Mutations at the interface between an antibody Fv and a YlmC/YmxH family sporulation protein

The antibody fragment studied here covers a surface of short strands and loops on a YlmC/YmxH family sporulation protein from Eubacteriales. Hydrophobic side chains on this surface lie among acidic and basic ones, and the site extends to the target's amino terminus.

Target sequence: MNISMEQLRYKEVVSLADGTRFGYVGDLEVDTDLGQVTALIIPGRPRLLGLLGREPDRTIPWSAVRRFGEDIVLADLPGQRGD

Starting Fv: VH: QVQLQESGPGLVKPSETLSLTCTVSGGSISGSYYDWGWIRQPPGKGLEWIGSIDVPRNTNYNPSLKSRVTISVDTSKNQFSLKMNSMTAADTAVYYCARELVKKRKGPESKILIYFAYWGQGTLVTVSS VL: QSALTQPPSVSGAPGQRVAISCTGSSANISKGFAVHWYQQLPRTAPKLLIYGTNQRQSGVPDRFSGSQSGTSASLVITGLQPEDEADYFCQSLDFSTQSSVFGTGTKVTVL

This is the structural model for those sequences.
Amino acid sequence: MNISMEQLRYKEVVSLADGTRFGYVGDLEVDTDLGQVTALIIPGRPRLLGLLGREPDRTIPWSAVRRFGEDIVLADLPGQRGD
Amino acid sequence: QVQLQESGPGLVKPSETLSLTCTVSGGSISGSYYDWGWIRQPPGKGLEWIGSIDVPRNTNYNPSLKSRVTISVDTSKNQFSLKMNSMTAADTAVYYCARELVKKRKGPESKILIYFAYWGQGTLVTVSS
Amino acid sequence: QSALTQPPSVSGAPGQRVAISCTGSSANISKGFAVHWYQQLPRTAPKLLIYGTNQRQSGVPDRFSGSQSGTSASLVITGLQPEDEADYFCQSLDFSTQSSVFGTGTKVTVL
């Protein structure tokens, strides 16, 4: 089964533990030796419309990706709290 | 409109392996962002989730059944299947296949929605001793 | 907890209000996860009734409503009709086991 980068960019990565939102997929990491995706990249958000720079990019290891939904990627990552 | 239909034997001998197939029509199994699940219901009892297979082909199984269950997908036939080893009389049940939807609730409060929107009609599997 | 707890049965006369509780734990009924409800008429497959805690599936009458608070959820049927006589199951995800879990089931009897 295949998914395009266009489809992927419209999905928000969310913690399976508690629904914490990590942001939208913006890029991929690929192992070119194996031809395999190794991570999803969530671009850092601009601070104050970019005037104070940007937050760091977040790398979601492919091993943490559990499910793809219509508008969501569920990842096995800790949330903000255990609630 | 998506429809699901279970097929397979209605009778299985004890210790043998159950093999069921769910045929999906009115939609593509390979072109969707849906999970595909198996649920069973012993006569007169409640629903028990057996397992699901998702788009990347990850499987999640009910821990109580995990050691003897395999779920697989055949995209060329638009089908997914259940294999359950070492059947006993306690496994006598109606077996349902279902399409599981995975999404989030729109709006400011985020909730994860994982639910079974479409069900097959079910097939009774009897394990005769 | 491998199942969500529901009362075994509830009953009401036509036109009355009945409520069905669904009780779990913080591992399966929580702020981050929605509860869903299924109706099973006699000798038929379950049918999705309420999803996302309180959203009615297409074709479901507005006399059915759902809610969720704490580690519990509730399905309410107002204006009870004879065709509402069925078994009702709640369902959520248990994130500690990554398992879909169903409630024990409630038989609604219309008197």

All structures and outcomes are computed, so each verdict reflects a predicted interface and no laboratory measurement. Numbering runs sequentially along each chain, without an antibody numbering scheme. Binder residues are marked VH or VL, and unmarked residues belong to the target.

In the starting model, CDR-H3 reaches across much of the site. VH Glu100 forms a salt bridge with Arg67, VH Val102 pairs backbone to backbone with Glu70, VH Lys104 meets Glu12, and VH Ile112 rests on Val14, Ile72 and Leu74. From the other loops, VH Asp35 also pairs with Arg67, VH Pro56 lies against Phe68, and VL Phe33 against Leu16. Each design is built on the baseline, the best sequence so far, and compared with it.

The first design, VH E100Y/K103F, is expected to be a much weaker binder. VH Tyr100 cannot replace the salt bridge to Arg67, while VH Phe103 puts a hydrophobic ring where lysine grazed Glu70, Asp71 and Ile72. The complex can no longer be modelled reliably. Lost charge complementarity is a plausible cause, though either mutation could be responsible.

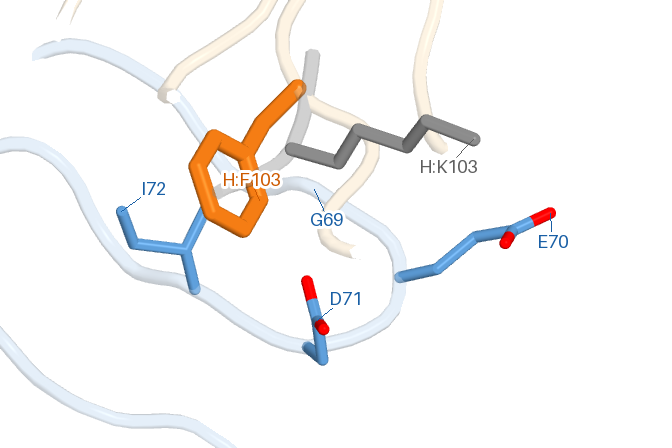
VH K103F near target Glu70, Asp71 and Ile72, with the old side chain in gray, the new one in orange and target residues in blue. Only one of the repeated predictions is pictured each time, with dashes for its possible hydrogen bonds; a bond that most other predictions lack is treated as absent in the text.

With VH P56R/E100D, a weaker binder is expected. A long, charged arginine replaces the proline that lay on Phe68, and VH Asp100 keeps its charge but is shorter than glutamate, perhaps too short to meet Arg67 well. The predicted placement is too uncertain to test either idea.

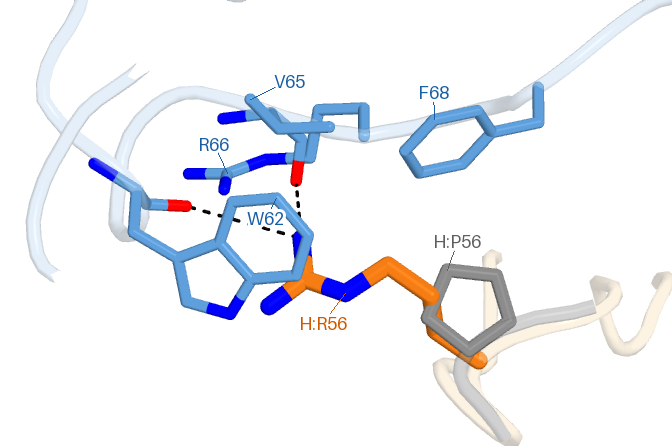
VH P56R beside target Trp62, Val65, Arg66 and Phe68.

VH N58V/P108Q leaves predicted binding about the same. VH Val58 trades a hydrogen bond to the Arg66 backbone for packing on that residue, and VH Gln108 lacks even the proline's faint contact with Arg21. Elsewhere, VL Gln98 gains hydrogen bonds to Arg66 and Asp76, while VH Tyr33 leaves Gln7 and Lys11. These exchanges may cancel.

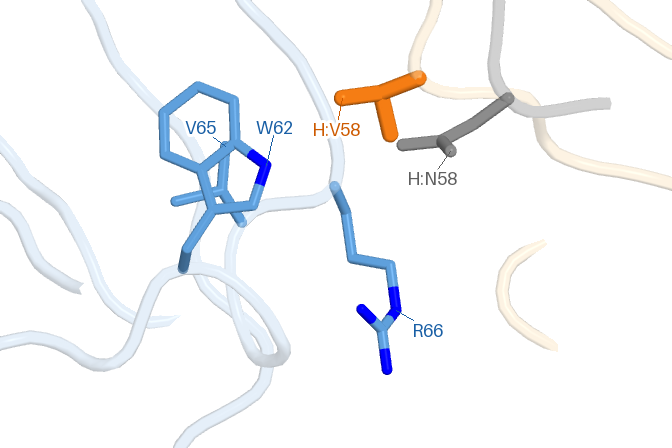
VH N58V with target Trp62, Val65 and Arg66.

Combining VH D35F with VL Q98Y gives what is expected to be a weaker binder. The first removes a salt bridge to Arg67, and the second adds bulk where glutamine skimmed Leu16, Arg66 and Asp76. Aromatic rings may fit poorly around these charged residues, but no dependable model of the complex emerges.

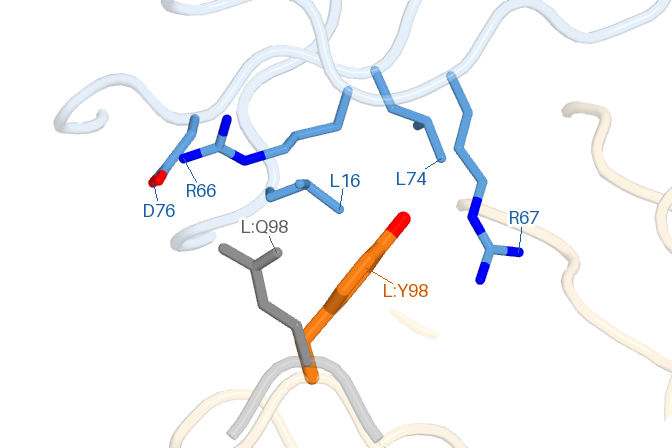
VL Q98Y near target Leu16, Arg66 and Asp76.

The design carrying VH Y33H and VL G32Y is expected to be a stronger binder, and it becomes the baseline. VL Tyr32 supplies a side chain where glycine hardly reached Asp18, packing against Asp18 and Gly19 and hydrogen bonding to the Asp18 backbone. VH His33 retains only Glu70 from the tyrosine's broad contact, which included Ile3, Gln7 and Lys11. CDR-H2 also rearranges its contacts: VH Asp54 bonds to the Phe68 backbone, VH Pro56 reaches Trp62, and VH Asn60 takes over the Arg66 backbone from VH Asn58. VH Asp35 and VH Ile114 lose Arg67. The added light chain surface is a likely contributor, although its effect is not isolated.

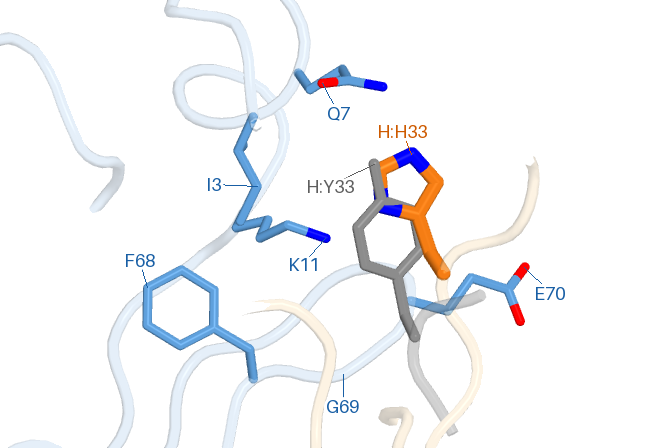
VH Y33H among target Ile3, Gln7, Lys11 and Glu70.

Little change in affinity is predicted for VH D54Y with VL F95L. VH Tyr54 packs on Arg67 and gives up the bond to the Phe68 backbone, which VH Val55 now engages. The VH Asp35 salt bridge returns, but VH Asn60 and VL Tyr32 lose their hydrogen bonds. VL Leu95, like the phenylalanine, only brushes Leu16 and Ala17.

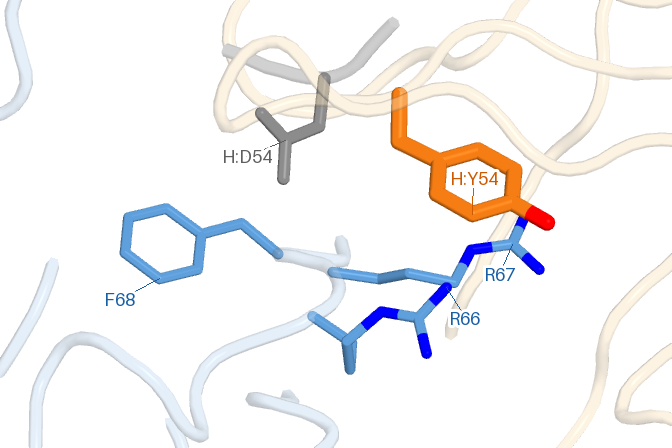
VH D54Y beside target Arg66, Arg67 and Phe68.

VH S30R/N58R is expected to bind more weakly. VH Arg30 loses the serine's contact with Met1. VH Arg58 reaches further than the asparagine, packing on Val65 and bonding to its backbone, and VH Asp35 regains Arg67. However, VH Asp54 and VH Asn60 release the backbone of Phe68 and Arg66, so the new contacts may come at the cost of a better arrangement of CDR-H2.

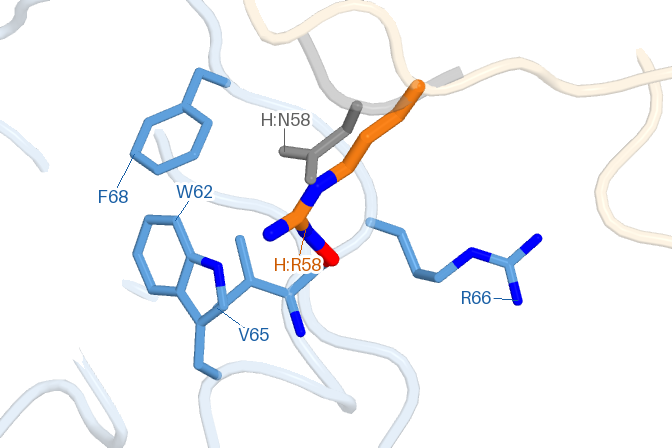
VH N58R with target Trp62, Val65, Arg66 and Phe68.

A much weaker binder is expected from VH N60D/K103N, which yields no trustworthy binding geometry. VH Asn60 lay on Arg67 and bonded to the Arg66 backbone, and aspartate, despite its seemingly suitable charge, lacks the amide hydrogen bond donor. VH Asn103 also removes a positive charge near Glu70 and Asp71. Both designs that replace VH Lys103 fare badly, hinting that it matters despite its marginal contact.

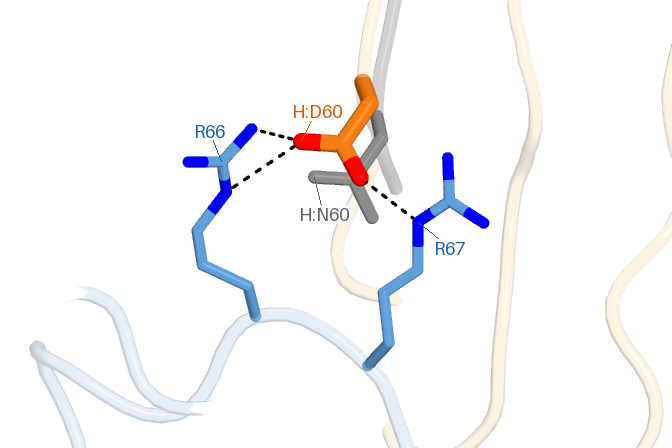
VH N60D next to target Arg66 and Arg67.

For VH V102Q/K104H, the expectation is a far weaker binder. VH Val102 sat on Gly69 while pairing with the Glu70 backbone. VH Lys104 formed a salt bridge with Glu12 and hydrogen bonds with Tyr24 and Asp71, though close to the like charge of Arg21. Both replacements alter this closely fitted stretch of CDR-H3, and the model finds no convincing alternative fit.

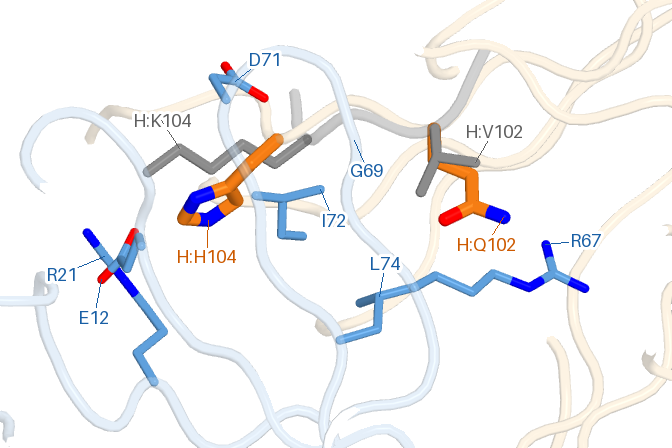
VH V102Q/K104H with target Glu12, Arg21, Gly69 and Asp71.

VH S30W/V102H is likewise expected to be a much weaker binder, with no reliable placement. Tryptophan replaces the small serine beside Met1, and histidine replaces the valine over Gly69. The shared loss of VH Val102 here and in the previous design suggests that larger, polar side chains disturb the backbone pairing with Glu70, although the accompanying mutations may contribute.

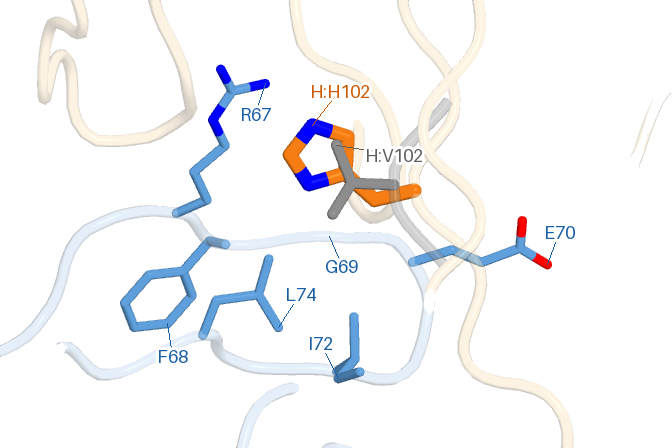
VH V102H, superimposed on the earlier design's pose, near target Gly69, Glu70 and Ile72.

Pairing VH N60K with VL S100R sharply weakens predicted binding. The asparagine engaged Arg66 and Arg67, and the serine lay just within reach of Arg67. Both replacements bring positive charge toward these arginines, so repulsion is a reasonable inference, though the model is too uncertain to show it.

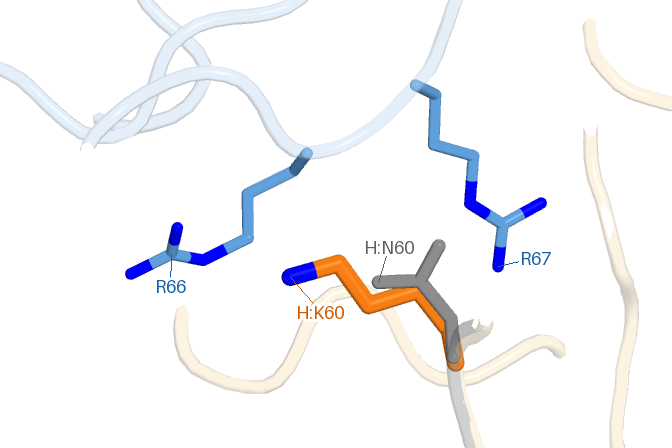
VH N60K, superimposed on the earlier design's pose, beside target Arg66 and Arg67.

VH P56V together with VL L93F is expected to make a stronger binder, and both mutations enter the baseline. VL Phe93 packs against Leu16, which the leucine scarcely reached. VH Val56 keeps Phe68 but loses Trp62, and VH Val55 shifts from Met1 to Phe68. VH Asp35 recovers its salt bridge as VH Asn60 stops packing on Arg67. Fuller coverage of the hydrophobic Leu16 and Phe68 may explain the gain.

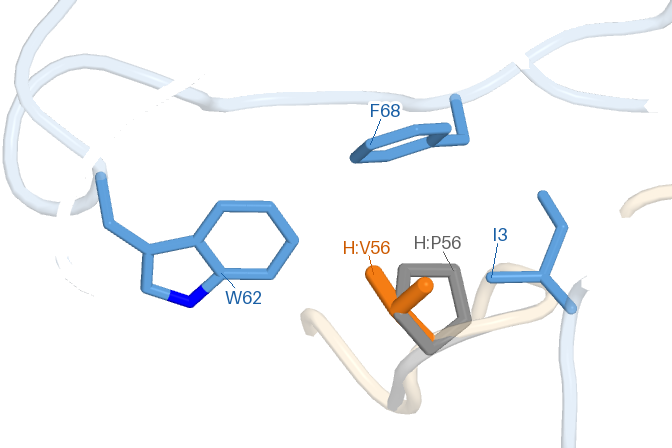
VH P56V with target Ile3, Trp62 and Phe68.

The design VH H33Y/K104R is expected to bind about as well as the baseline. The restored VH Tyr33 touches Glu70, without the histidine's current contact with Gln7. VH Arg104 preserves the Glu12 salt bridge and its backbone bond to Asp71, but loses Tyr24 and lies against the similarly charged Arg21, to which VH Ser110 no longer bonds.

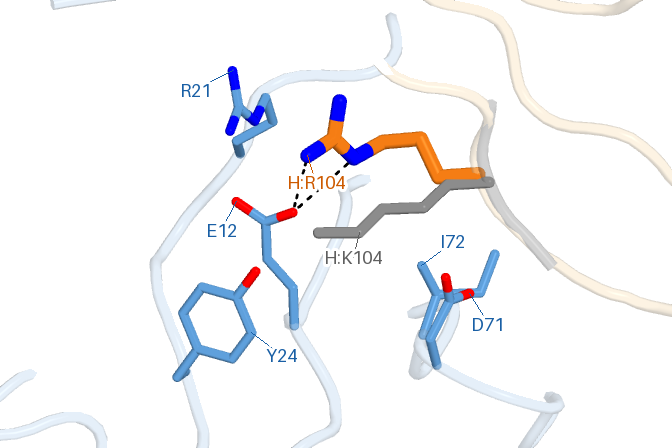
VH K104R among target Glu12, Arg21, Tyr24 and Asp71.

No appreciable change is predicted for VH V56A/K104L either. VH Ala56 still reaches Phe68. VH Leu104 forfeits the salt bridge but packs on Glu12 and Ile72 and keeps its backbone bond to Asp71, while VH Lys106 takes over the hydrogen bond to Tyr24. The charge of VH Lys104 thus appears dispensable, which points more toward VH V102Q as the problem in VH V102Q/K104H.

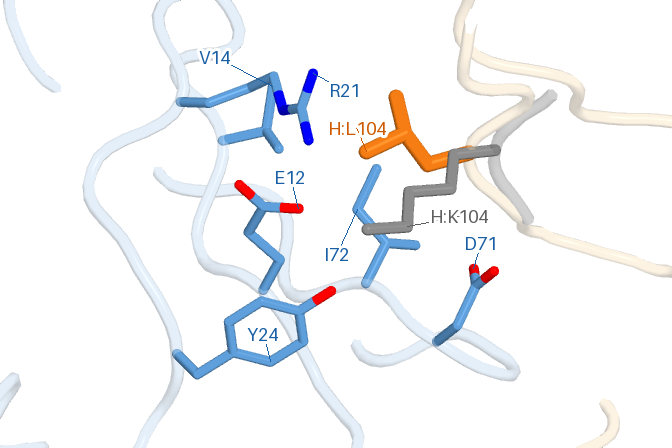
VH K104L with target Glu12, Tyr24, Asp71 and Ile72.

With VH H33N and VL F33Y, the Fv is expected to be a stronger binder, and this pair is carried forward. VH Asn33 stays on Glu70 and exchanges packing on Gln7 for a hydrogen bond to Lys11. VL Tyr33 adds a hydroxyl and bonds to the backbone of Leu16, a residue that the phenylalanine by now only grazed. VL Phe95 settles on Ala17, although VL Tyr32 loses Gly19 and its bond to Asp18. Either new hydrogen bond, or both, could account for the improvement.

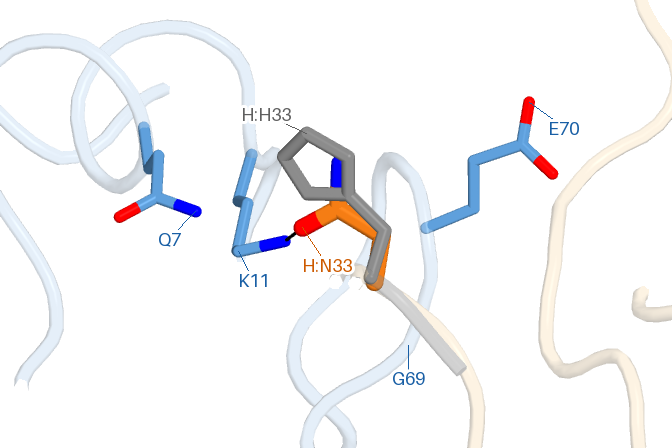
VH H33N near target Gln7, Lys11 and Glu70.

VH N60T/K106R has essentially no effect on predicted affinity. VH Thr60 loses the bond to the Arg66 backbone, and neither side chain at VH position 106 makes a lasting contact. That bond therefore seems unnecessary, and any harm from aspartate or lysine at VH position 60 may have more to do with their charge.

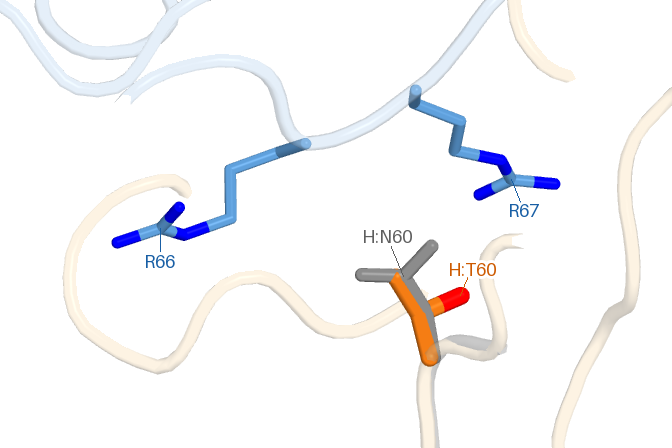
VH N60T beside target Arg66 and Arg67.

VH K104F with VL Q98K is expected to be a comparable binder. VH Phe104 exchanges the lysine's polar side chain contacts for packing on Glu12, Val14, Arg21 and Ile72, again retaining the backbone bond to Asp71. VL Lys98 stays on Leu16 and turns a hydrogen bond with Asp76 into a salt bridge, while VH Ser110 loses its bond to Arg21. The added contacts bring no net gain.

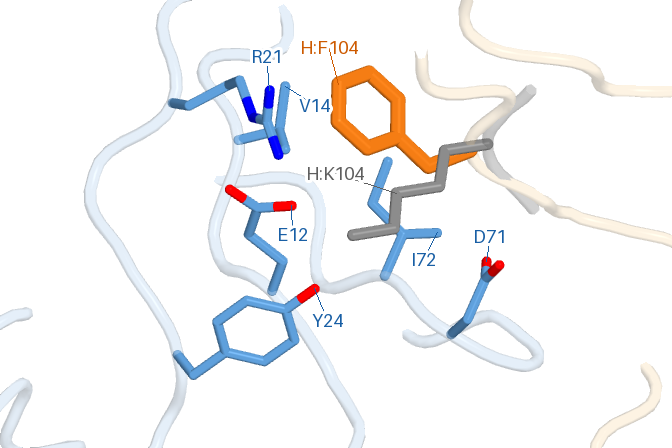
VH K104F among target Glu12, Val14, Arg21 and Ile72.

The best design overall carries VH Y33N/P56V and VL G32Y/F33Y/L93F. It is expected to be a much stronger binder than the starting Fv, and its interface is modelled with confidence.

Final Fv: VH: QVQLQESGPGLVKPSETLSLTCTVSGGSISGSNYDWGWIRQPPGKGLEWIGSIDVVRNTNYNPSLKSRVTISVDTSKNQFSLKMNSMTAADTAVYYCARELVKKRKGPESKILIYFAYWGQGTLVTVSS VL: QSALTQPPSVSGAPGQRVAISCTGSSANISKYYAVHWYQQLPRTAPKLLIYGTNQRQSGVPDRFSGSQSGTSASLVITGLQPEDEADYFCQSFDFSTQSSVFGTGTKVTVL

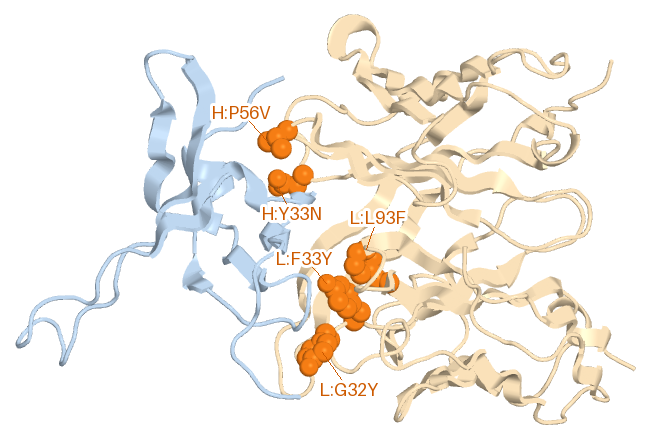
The whole final complex, with the target in pale blue, the binder in pale orange and side chains that differ from the start as orange spheres.

The predictions favor a binder that preserves the CDR-H3 core: glutamate at VH 100 facing Arg67, supported by VH Asp35, a compact valine at VH 102 over Gly69, and VH Ile112 on Ile72 and Leu74. VH Lys103 is best retained. VH 104 accepts lysine, arginine, leucine or phenylalanine, all of which keep the backbone bond to Asp71. Around this core, the models favor aromatic residues at VL 32, 33 and 93 along Leu16 to Asp18, a small hydrophobic residue at VH 56 against Phe68, and asparagine at VH 33 reaching Lys11. They disfavor removing or shortening the acids facing Arg67, larger polar residues at VH 102, bulk at VH 30, charge at VH 60, and extra positive charge along Val65 to Phe68. Because the mutations were made in pairs, each of these preferences remains an inference.